VHH against a Bacteroidota VapC-family toxin: CDR variants and predicted binding

The target is a type II toxin-antitoxin system VapC family toxin from Bacteroidota; the sequence shown may be one domain of it.

Target sequence: MNGNKVVLDSNIIIYLTKKQVEGTFLLNYDEVYVSIVAYMEVLGFHFTDPQEQQGTEEFLRQVEIIHTDFLIADFVIGYRKTRKIKLPDAITLATARRLNADLITVNEQDFRGLDPLVRIVVPPLIDR

Starting VHH, the first reference (both chains numbered sequentially, not by an antibody scheme): EVQLVESGGGLVQAGGSLRLSCVASGITRISSKMAWYRQPPGNERDWVATIFAEFTRYADSVKGRFTVSRDNAKNTLYLQMNSLEPEDTATYYCWDHRGDIWGQGTLVTVSS

Computed backbone of the complex, before any changes:
Amino acid sequence: MNGNKVVLDSNIIIYLTKKQVEGTFLLNYDEVYVSIVAYMEVLGFHFTDPQEQQGTEEFLRQVEIIHTDFLIADFVIGYRKTRKIKLPDAITLATARRLNADLITVNEQDFRGLDPLVRIVVPPLIDR
Amino acid sequence: EVQLVESGGGLVQAGGSLRLSCVASGITRISSKMAWYRQPPGNERDWVATIFAEFTRYADSVKGRFTVSRDNAKNTLYLQMNSLEPEDTATYYCWDHRGDIWGQGTLVTVSS
Repeated sequence: MNGNKVVLDSNIIIYLTKKQVEGTFLLNYDEVYVSIVAYMEVLGFHFTDPQEQQGTEEFLRQVEIIHTDFLIADFVIGYRKTRKIKLPDAITLATARRLNADLITVNEQDFRGLDPLVRIVVPPLIDR
Repeated sequence: EVQLVESGGGLVQAGGSLRLSCVASGITRISSKMAWYRQPPGNERDWVATIFAEFTRYADSVKGRFTVSRDNAKNTLYLQMNSLEPEDTATYYCWDHRGDIWGQGTLVTVSS
């Protein structure tokens, strides 16, 4: 459906760094985005392994970071009036809506049914 | 202005190896999504490999023989070609997804 563009939630980025999700699904997309809030959540994560932190930083340099504008804010406001959803999650979903992008997440339940115009994709987890 | 310059092509015997480079200029950082294509003499341009960040995908005809990689500090994309066959003879192009920009190509000739 929206095969061209994808927004990654923060947990997906952490799972990619820890090799808990196989990342070749990203090659199905022309454009890969991360909201500024997901960026802050990921780099605010306490990595015990400096090589994991360095790899995460390098990955984030290779995606496009999307700042929250008033169009995204309008979507966020609508979502939060409809459902009890954490602000960072609402911003990530709104960013996907604003860009006509898929949202990749490990937890479909957090987003299910909130915006029917955003396709929620859950990639297979790597066993172990 | 963004420019892509391929290099490393040449004449090589079947079974040999070559490493192609694609250097980008006019930008501070190459696109996260880049690809290699090739155009055999008298034929259309064919897809060879795509890279996004560290993740790669290859055409069936080159799997296991070719490896794409990147060095972001040098704004360079690489194609390591091993076990070359005469059918690999082509002009090889790198492609930058974001700018939809092609290089001028580098010729690889594989002799039997």

The structures and binding effects on this page are all computed, read from how a structure prediction model scores the interface, and none has been measured.

1. Phe55→Pro. Phe55 sits in CDR2 of the binder, where its aromatic ring packs against Gly23, Leu26 and Leu27 in the helical part of the target. What Phe55→Pro does to predicted binding is weaken it, by a large margin, so the starting design stays the reference. The model no longer places the binder with confidence, and no contacts can be read for Pro55. A likely reason is that proline has no aromatic ring to cover this nonpolar patch.

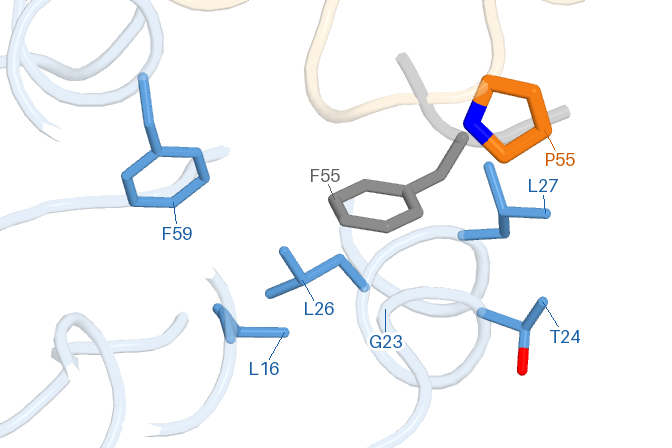
Close-up of Phe55→Pro with the old side chain in gray, the new one in orange and target residues, including Gly23, Leu26 and Leu27, in blue. The close-ups each come from a single predicted structure, whose polar contacts are dashed; only those that persist from model to model count as bonds in the text.

2. Ile51→Gly/Phe55→Tyr. Both mutations are in CDR2. Ile51 has only a marginal contact with target Leu27, while Phe55 packs on Gly23, Leu26 and Leu27. Entry for the Ile51→Gly/Phe55→Tyr variant of this binder. Predicted verdict: equivalent binder. The reference is unchanged. Gly51 keeps the same marginal contact, and Tyr55 covers the old patch plus Thr24. Binder Glu54 also gains a salt bridge with target Lys19. Tyrosine keeps the aromatic ring, which probably explains why the patch stays covered; the added contacts bring no predicted gain.

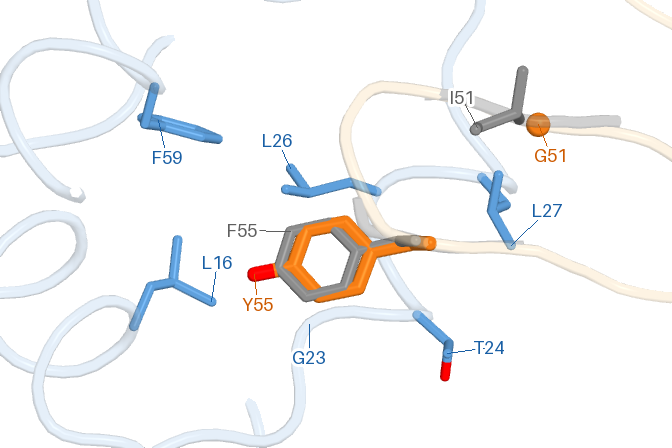
Close-up of Ile51→Gly/Phe55→Tyr with target residues including Gly23, Thr24, Leu26 and Leu27.

3. Ala53→Ser. Ala53, also in CDR2, makes a small nonpolar contact with target Phe59. Entry: Ala53→Ser, binder against the target, with no predicted change from the reference, which is kept. Ser53 gives up the contact with Phe59 and hydrogen-bonds to Gln62 instead, and the Glu54–Lys19 salt bridge appears here too. The likely reading is an even trade, a nonpolar contact for a polar one, at a position that accepts either small side chain.

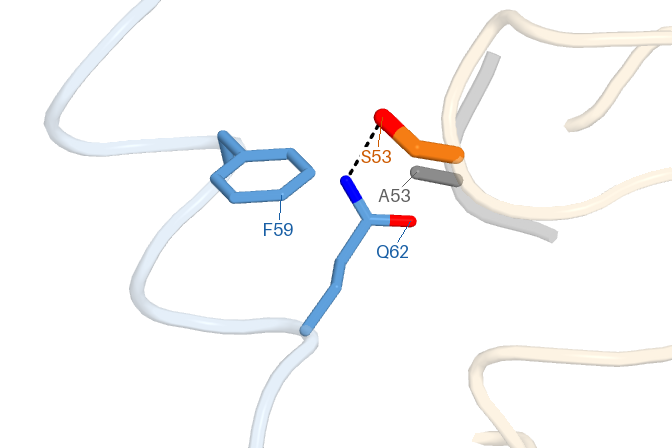
Close-up of Ala53→Ser with target residues Phe59 and Gln62.

4. Arg29→Ser/Ser32→Ile. These CDR1 residues face the target's second helical stretch. The Arg29 side chain hydrogen-bonds to the backbone of Arg61; the Ser32 side chain does the same to the backbone of Gln62 and also packs on Gln62. Introduced into the reference, Arg29→Ser/Ser32→Ile produces a predicted loss in binding to the target, a plain one, and the reference stays. Neither new residue has a reliably modelled position. Serine is much shorter than arginine and isoleucine cannot hydrogen-bond through its side chain, so both polar links may be lost, but the pair does not show which mutation matters more.

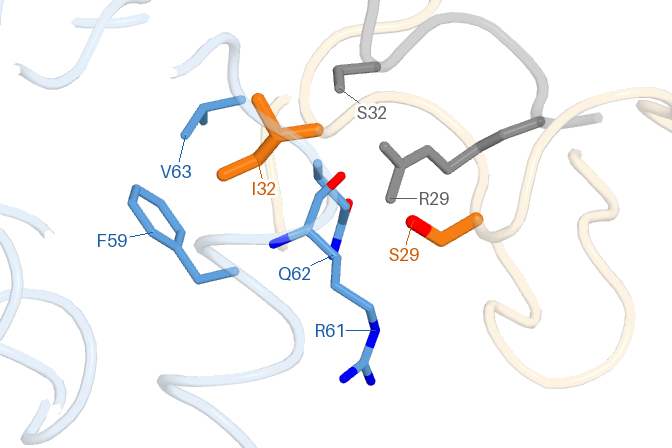
Close-up of Arg29→Ser/Ser32→Ile with target residues Phe59, Arg61, Gln62 and Val63.

5. Phe55→Leu/Arg57→Ser. Phe55 has the CDR2 packing described above. Arg57, two residues on, packs on Leu27 and uses its side chain to hydrogen-bond to Asn28 and to the backbone of Thr24. Phe55→Leu/Arg57→Ser vs. the reference (predicted binding): a large advantage to the reference, which is carried on. The model gives no dependable placement for either new side chain. Leucine is nonpolar but not aromatic, and serine is far shorter than arginine, so either change could contribute; the pair leaves their shares unresolved.

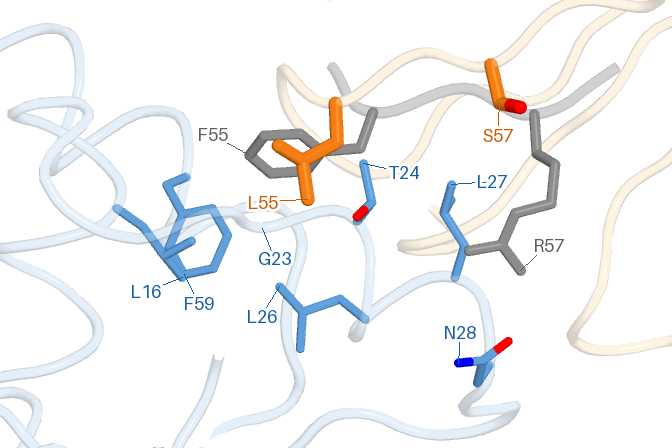
Close-up of Phe55→Leu/Arg57→Ser with target residues including Gly23, Thr24, Leu27 and Asn28.

6. Thr50→Asn. Thr50 lies at the start of CDR2 and packs on target Leu27. What Thr50→Asn does to predicted binding is leave it as is, and the reference does not change. Asn50 is left with only a slight contact with Leu27. Asparagine is more polar than threonine and a poorer match for leucine, but the flat result suggests that this contact contributes little, perhaps because other CDR2 residues already cover Leu27.

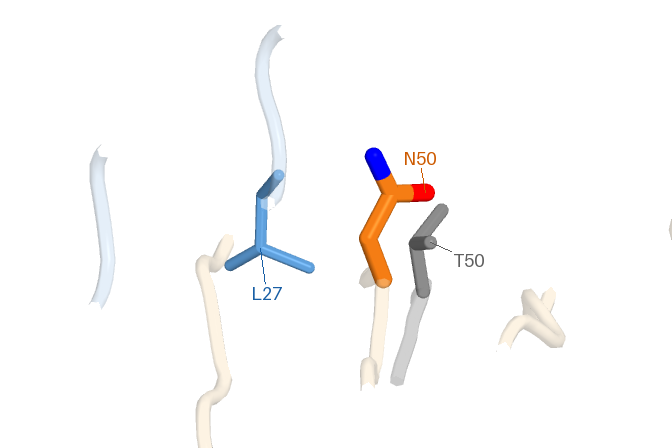
Close-up of Thr50→Asn with target residue Leu27.

7. Phe55→Ile. In the reference, Phe55 still packs on Gly23, Leu26 and Leu27. Entry for the Phe55→Ile variant of this binder. Predicted verdict: impaired binder, plainly though not drastically. The reference is kept. Ile55 is not modelled with enough confidence to list contacts. Isoleucine is as greasy as this patch could ask for but has no ring, which suggests that position 55 needs an aromatic side chain and not merely a nonpolar one.

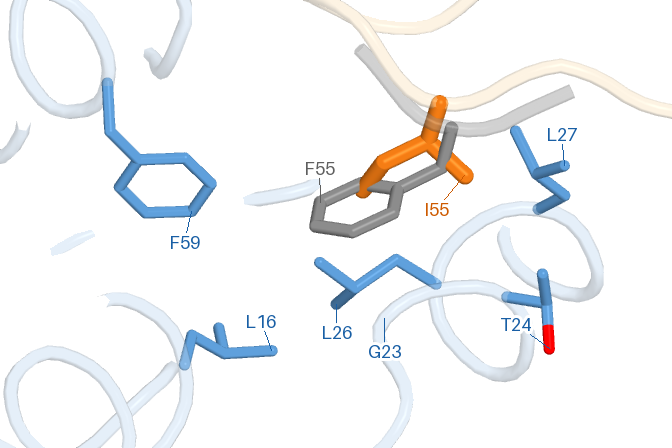
Close-up of Phe55→Ile with target residues including Gly23, Leu26 and Leu27.

8. Ile30→Val/Ser31→Gly. Both residues are in CDR1, and neither has a steady contact with the target in the reference. Entry: Ile30→Val/Ser31→Gly, binder against the target, a predicted improvement on the reference. This variant becomes the new reference. Val30 now packs on Gln62 and Val63, and the backbone of Gly31 hydrogen-bonds to the backbone of Gln62. In exchange, Ser32 loses both its contacts with Gln62. In CDR3, His97 now hydrogen-bonds to the side chain of Asp30 and no longer to its backbone. Glycine has no side chain, which may let the loop backbone come closer to the target, but the two mutations are not separated.

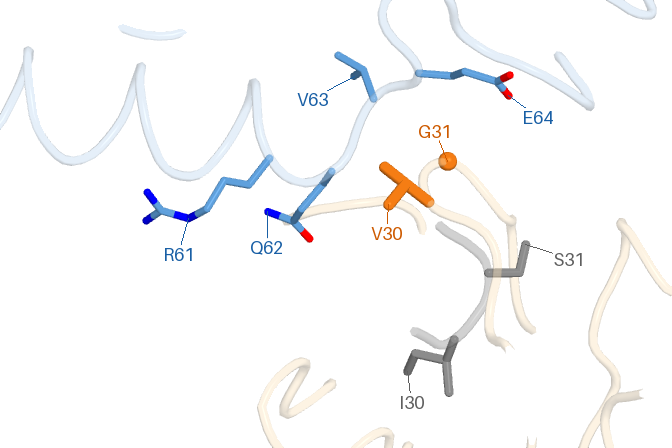
Close-up of Ile30→Val/Ser31→Gly, the old binder laid onto the new pose, with target residues Arg61, Gln62, Val63 and Glu64.

9. Ala53→Val. In the new reference, Ala53 still packs on target Phe59. Introduced into the reference, Ala53→Val produces no net change in predicted binding to the target, and Ala53 stays for now. Val53 holds the contact with Phe59 and adds one with Gln62. Valine is larger than alanine and equally nonpolar, which fits the wider contact, but the extra surface alone earns nothing in the prediction.

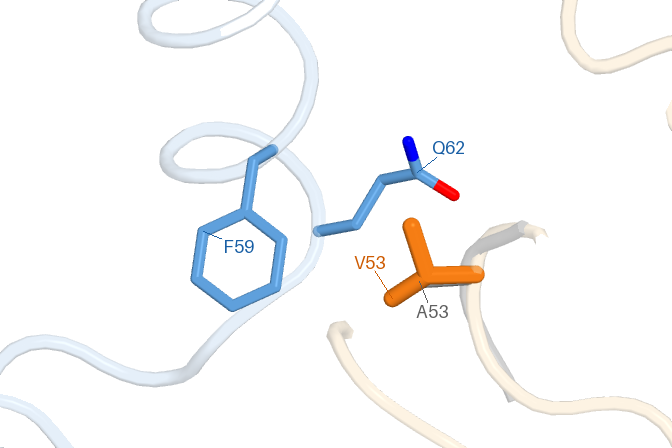
Close-up of Ala53→Val with target residues Phe59 and Gln62.

10. His97→Lys. His97, in CDR3, packs on target Asp30 and hydrogen-bonds to it. His97→Lys vs. the reference (predicted binding): a tie, so His97 is retained. Lys97 also packs on Asp30 and forms a salt bridge with it in place of the hydrogen bond. A positive charge suits an acidic partner, but Asp30 already has a salt bridge with Lys33 of the binder in the starting model, which may be why a second lysine adds nothing.

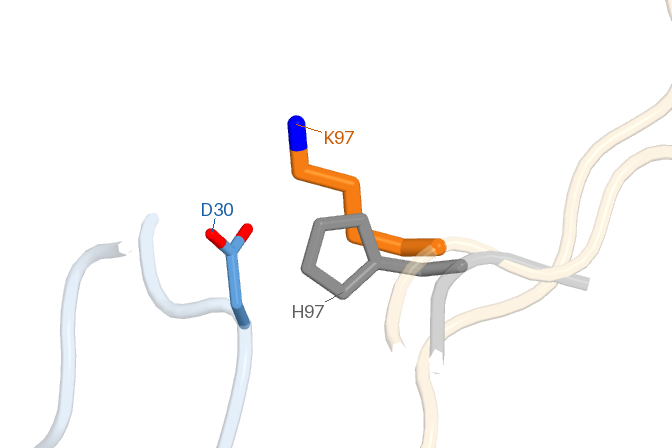
Close-up of His97→Lys with target residue Asp30.

11. Ala53→Val/Phe55→Tyr. In the reference, Ala53 packs on Phe59, while Phe55 packs on Gly23, Thr24, Leu26, Leu27 and Phe59. What Ala53→Val/Phe55→Tyr does to predicted binding is strengthen it, and this variant becomes the new reference. Val53 touches Phe59 and Gln62, as it does alone. Tyr55 keeps its contacts with Gly23, Thr24, Leu26 and Leu27 but not with Phe59, and Val30 now packs on Glu64. Since Ala53→Val alone is a tie on this same background, the gain depends on Tyr55, by itself or together with Val53. Tyrosine combines a ring with a polar hydroxyl, which may suit this partly exposed patch.

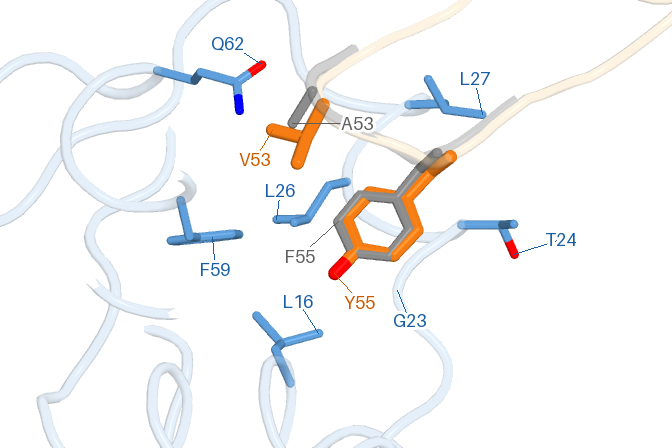
Close-up of Ala53→Val/Phe55→Tyr with target residues including Leu26, Leu27, Phe59 and Gln62.

12. Thr28→Glu. Thr28 is in CDR1 and has no steady contact with the target. Entry for the Thr28→Glu variant of this binder. Predicted verdict: equivalent binder. The reference stays as it is. Glu28 makes no steady contact either. Even a new negative charge goes unnoticed, most simply because this position lies away from the interface.

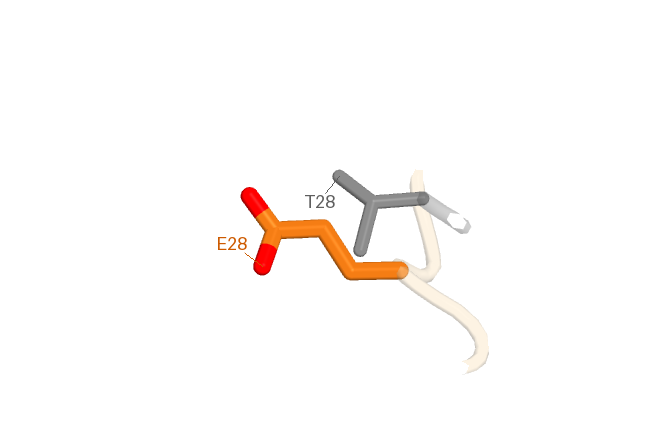
Close-up of Thr28→Glu, with no target residue near enough to be drawn.

13. Val53→Tyr/Tyr55→Lys. In the reference, Val53 packs on Phe59 and Gln62, and Tyr55 on Gly23, Thr24, Leu26 and Leu27. Entry: Val53→Tyr/Tyr55→Lys, binder against the target, a large predicted regression from the reference, which is retained. Neither replacement can be placed reliably. Lysine puts a charge where an aromatic ring covers leucines, a poor match that may account for much of the loss. Tyr53 is also far bulkier than valine, and its own effect is not isolated.

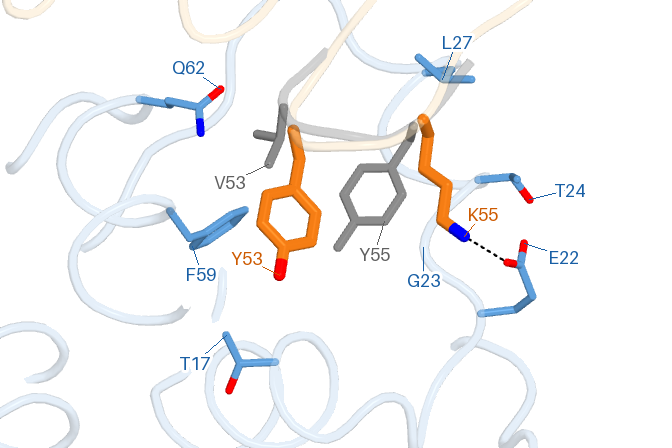
Close-up of Val53→Tyr/Tyr55→Lys with target residues including Gly23, Thr24, Leu27, Phe59 and Gln62.

14. Val53→Pro/Tyr55→Trp. The same two CDR2 residues change, with the same starting contacts: Val53 on Phe59 and Gln62, Tyr55 on the Gly23–Leu27 patch. Introduced into the reference, Val53→Pro/Tyr55→Trp produces a large predicted loss in binding to the target, and the reference holds. Again the model cannot settle either side chain. Tryptophan is aromatic, so absence of a ring is not the explanation; its greater size or the rigid proline beside it could be, and the pair does not tell them apart.

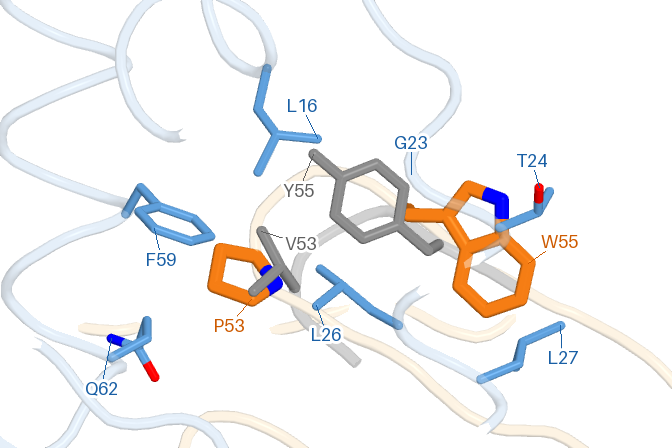
Close-up of Val53→Pro/Tyr55→Trp with target residues including Gly23, Leu26, Leu27, Phe59 and Gln62.

15. Tyr55→Leu/Arg98→Tyr. Tyr55 packs on Gly23, Thr24, Leu26 and Leu27, while Arg98, in CDR3, forms a salt bridge with target Glu64. Tyr55→Leu/Arg98→Tyr vs. the reference (predicted binding): a large advantage to the reference, which remains in place. No trustworthy contacts can be read for either new residue. One mutation removes the ring and the other the positive charge facing Glu64. Both are plausible causes, and they are not separated.

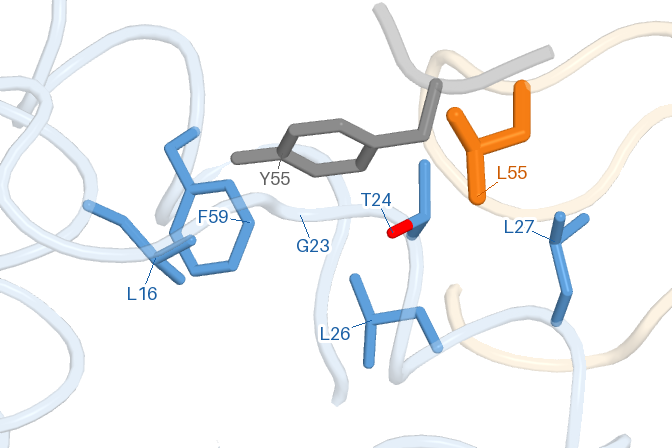
Close-up of Tyr55→Leu with target residues including Gly23, Thr24, Leu26 and Leu27.

16. Val30→Ile/Tyr55→Phe. Val30, in CDR1, packs on Glu64 in the reference, and Tyr55 has its usual CDR2 packing, Thr24 included. What Val30→Ile/Tyr55→Phe does to predicted binding is weaken it, plainly, so Val30 and Tyr55 stay. Ile30 packs on Gln62 instead of Glu64, Phe55 loses Thr24 but keeps Gly23, Leu26 and Leu27, and the Glu54–Lys19 salt bridge disappears. Phenylalanine lacks tyrosine's polar hydroxyl, which may be part of the cost, though the change at position 30 may matter as well.

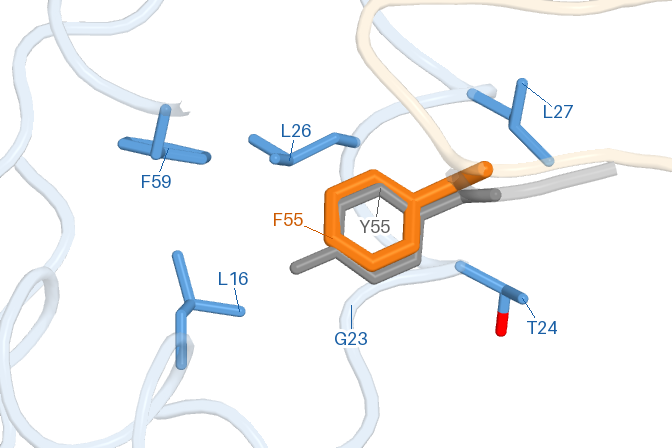
Close-up of Tyr55→Phe with target residues including Gly23, Thr24, Leu26 and Leu27.

17. Glu54→Ile/Tyr55→Asn. Glu54, in CDR2, forms a salt bridge with target Lys19, and Tyr55 packs on Gly23, Thr24, Leu26 and Leu27. Entry for the Glu54→Ile/Tyr55→Asn variant of this binder. Predicted verdict: impaired binder, by a large margin. The reference is not replaced. Both new side chains lack a confident position. Isoleucine cannot pair with a lysine charge, and asparagine is small and polar where a ring had been, so either loss could contribute.

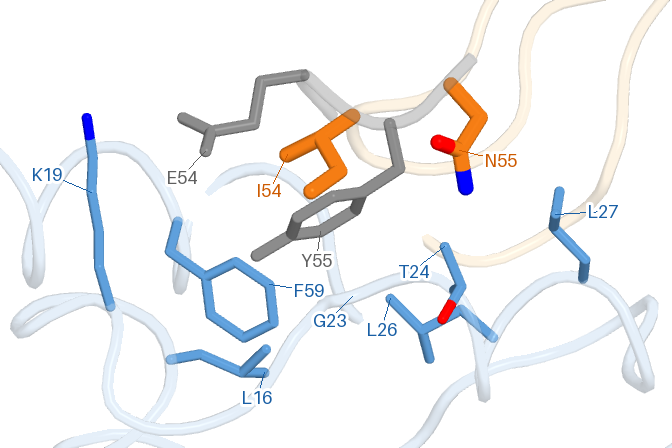
Close-up of Glu54→Ile/Tyr55→Asn with target residues including Lys19, Gly23, Leu26 and Leu27.

18. Phe52→Ile. Phe52, in CDR2, packs on target Leu26 and on Val32 in the neighboring strand. Entry: Phe52→Ile, binder against the target, a predicted improvement on the reference, and this variant replaces it. Ile52 packs on Leu26, Leu27, Asp30 and Val32. In CDR1, the backbone of Gly31 now hydrogen-bonds to that of Val32, and the backbone of Lys33 to that of Asp30, while Lys33 also packs on Asp30. There are costs: Tyr55 loses Thr24, and Arg57 loses its hydrogen bonds to Asn28 and the Thr24 backbone. Isoleucine is nonpolar and more compact than phenylalanine, which may let the chains sit closer here.

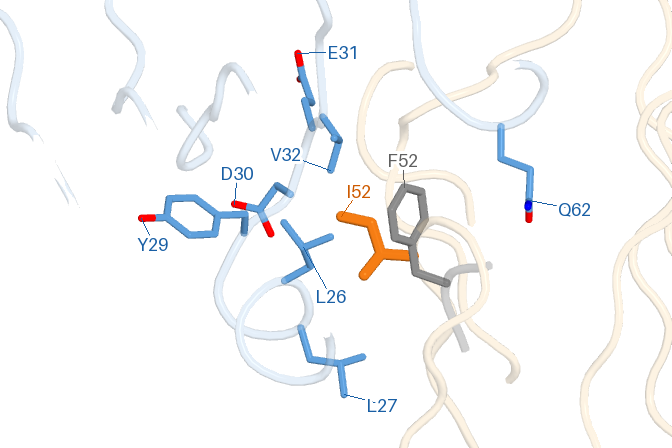
Close-up of Phe52→Ile with target residues including Leu26, Leu27, Asp30 and Val32.

The overall best design is this last variant, which carries Val30, Gly31, Ile52, Val53 and Tyr55. It is predicted to bind far better than the starting VHH, and its interface is modelled with moderate confidence.

Final VHH sequence: EVQLVESGGGLVQAGGSLRLSCVASGITRVGSKMAWYRQPPGNERDWVATIIVEYTRYADSVKGRFTVSRDNAKNTLYLQMNSLEPEDTATYYCWDHRGDIWGQGTLVTVSS

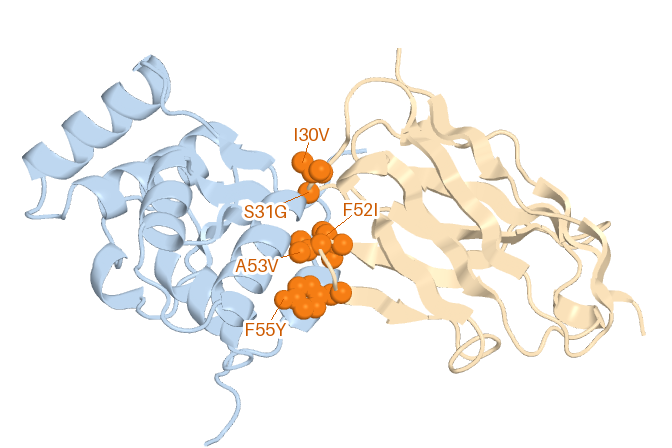
The whole final complex, with the target in pale blue, the binder in pale orange and the side chains that differ from the start as orange spheres.

What this target wants from a binder, as far as the predictions go, is a CDR2 that covers the nonpolar patch around Gly23, Leu26 and Leu27. Position 55 carries much of this and favors an aromatic side chain, Phe or Tyr, with Tyr ahead in the later backgrounds. Pro and Ile each fail there alone; Leu, Lys, Asn and Trp fail only alongside a second mutation, so Trp in particular remains open. Position 52 favors compact, nonpolar Ile over Phe. Position 53 accepts Ala, Ser or Val, and the predictions give reason for caution with Tyr or Pro, although neither was tried alone.

Charge matters around the edges of that patch. The target's acidic Asp30, Glu31 and Glu64 favor basic partners: in the final model Lys33 pairs with Asp30, and Arg98 with Glu31 and Glu64. Position 97 takes His or Lys equally well beside Asp30. Glu54 suits the target's Lys19. Losing the charge at 54 or 98 coincides with large predicted losses, but always together with a change at 55. Arg57 likewise appears worth keeping for its contact with Leu27, with the same doubt.

In CDR1, the predictions favor Val30 with Gly31, whose backbone meets Gln62 and Val32; their separate shares are unknown. Replacing Arg29 and Ser32 together is unfavorable in the starting design, yet Ser32's contacts vanish in a later, better one, so they are not indispensable. Positions 28 and 50 tolerate the changes tried, and Gly at 51 is tolerated alongside Tyr55, so they offer little leverage.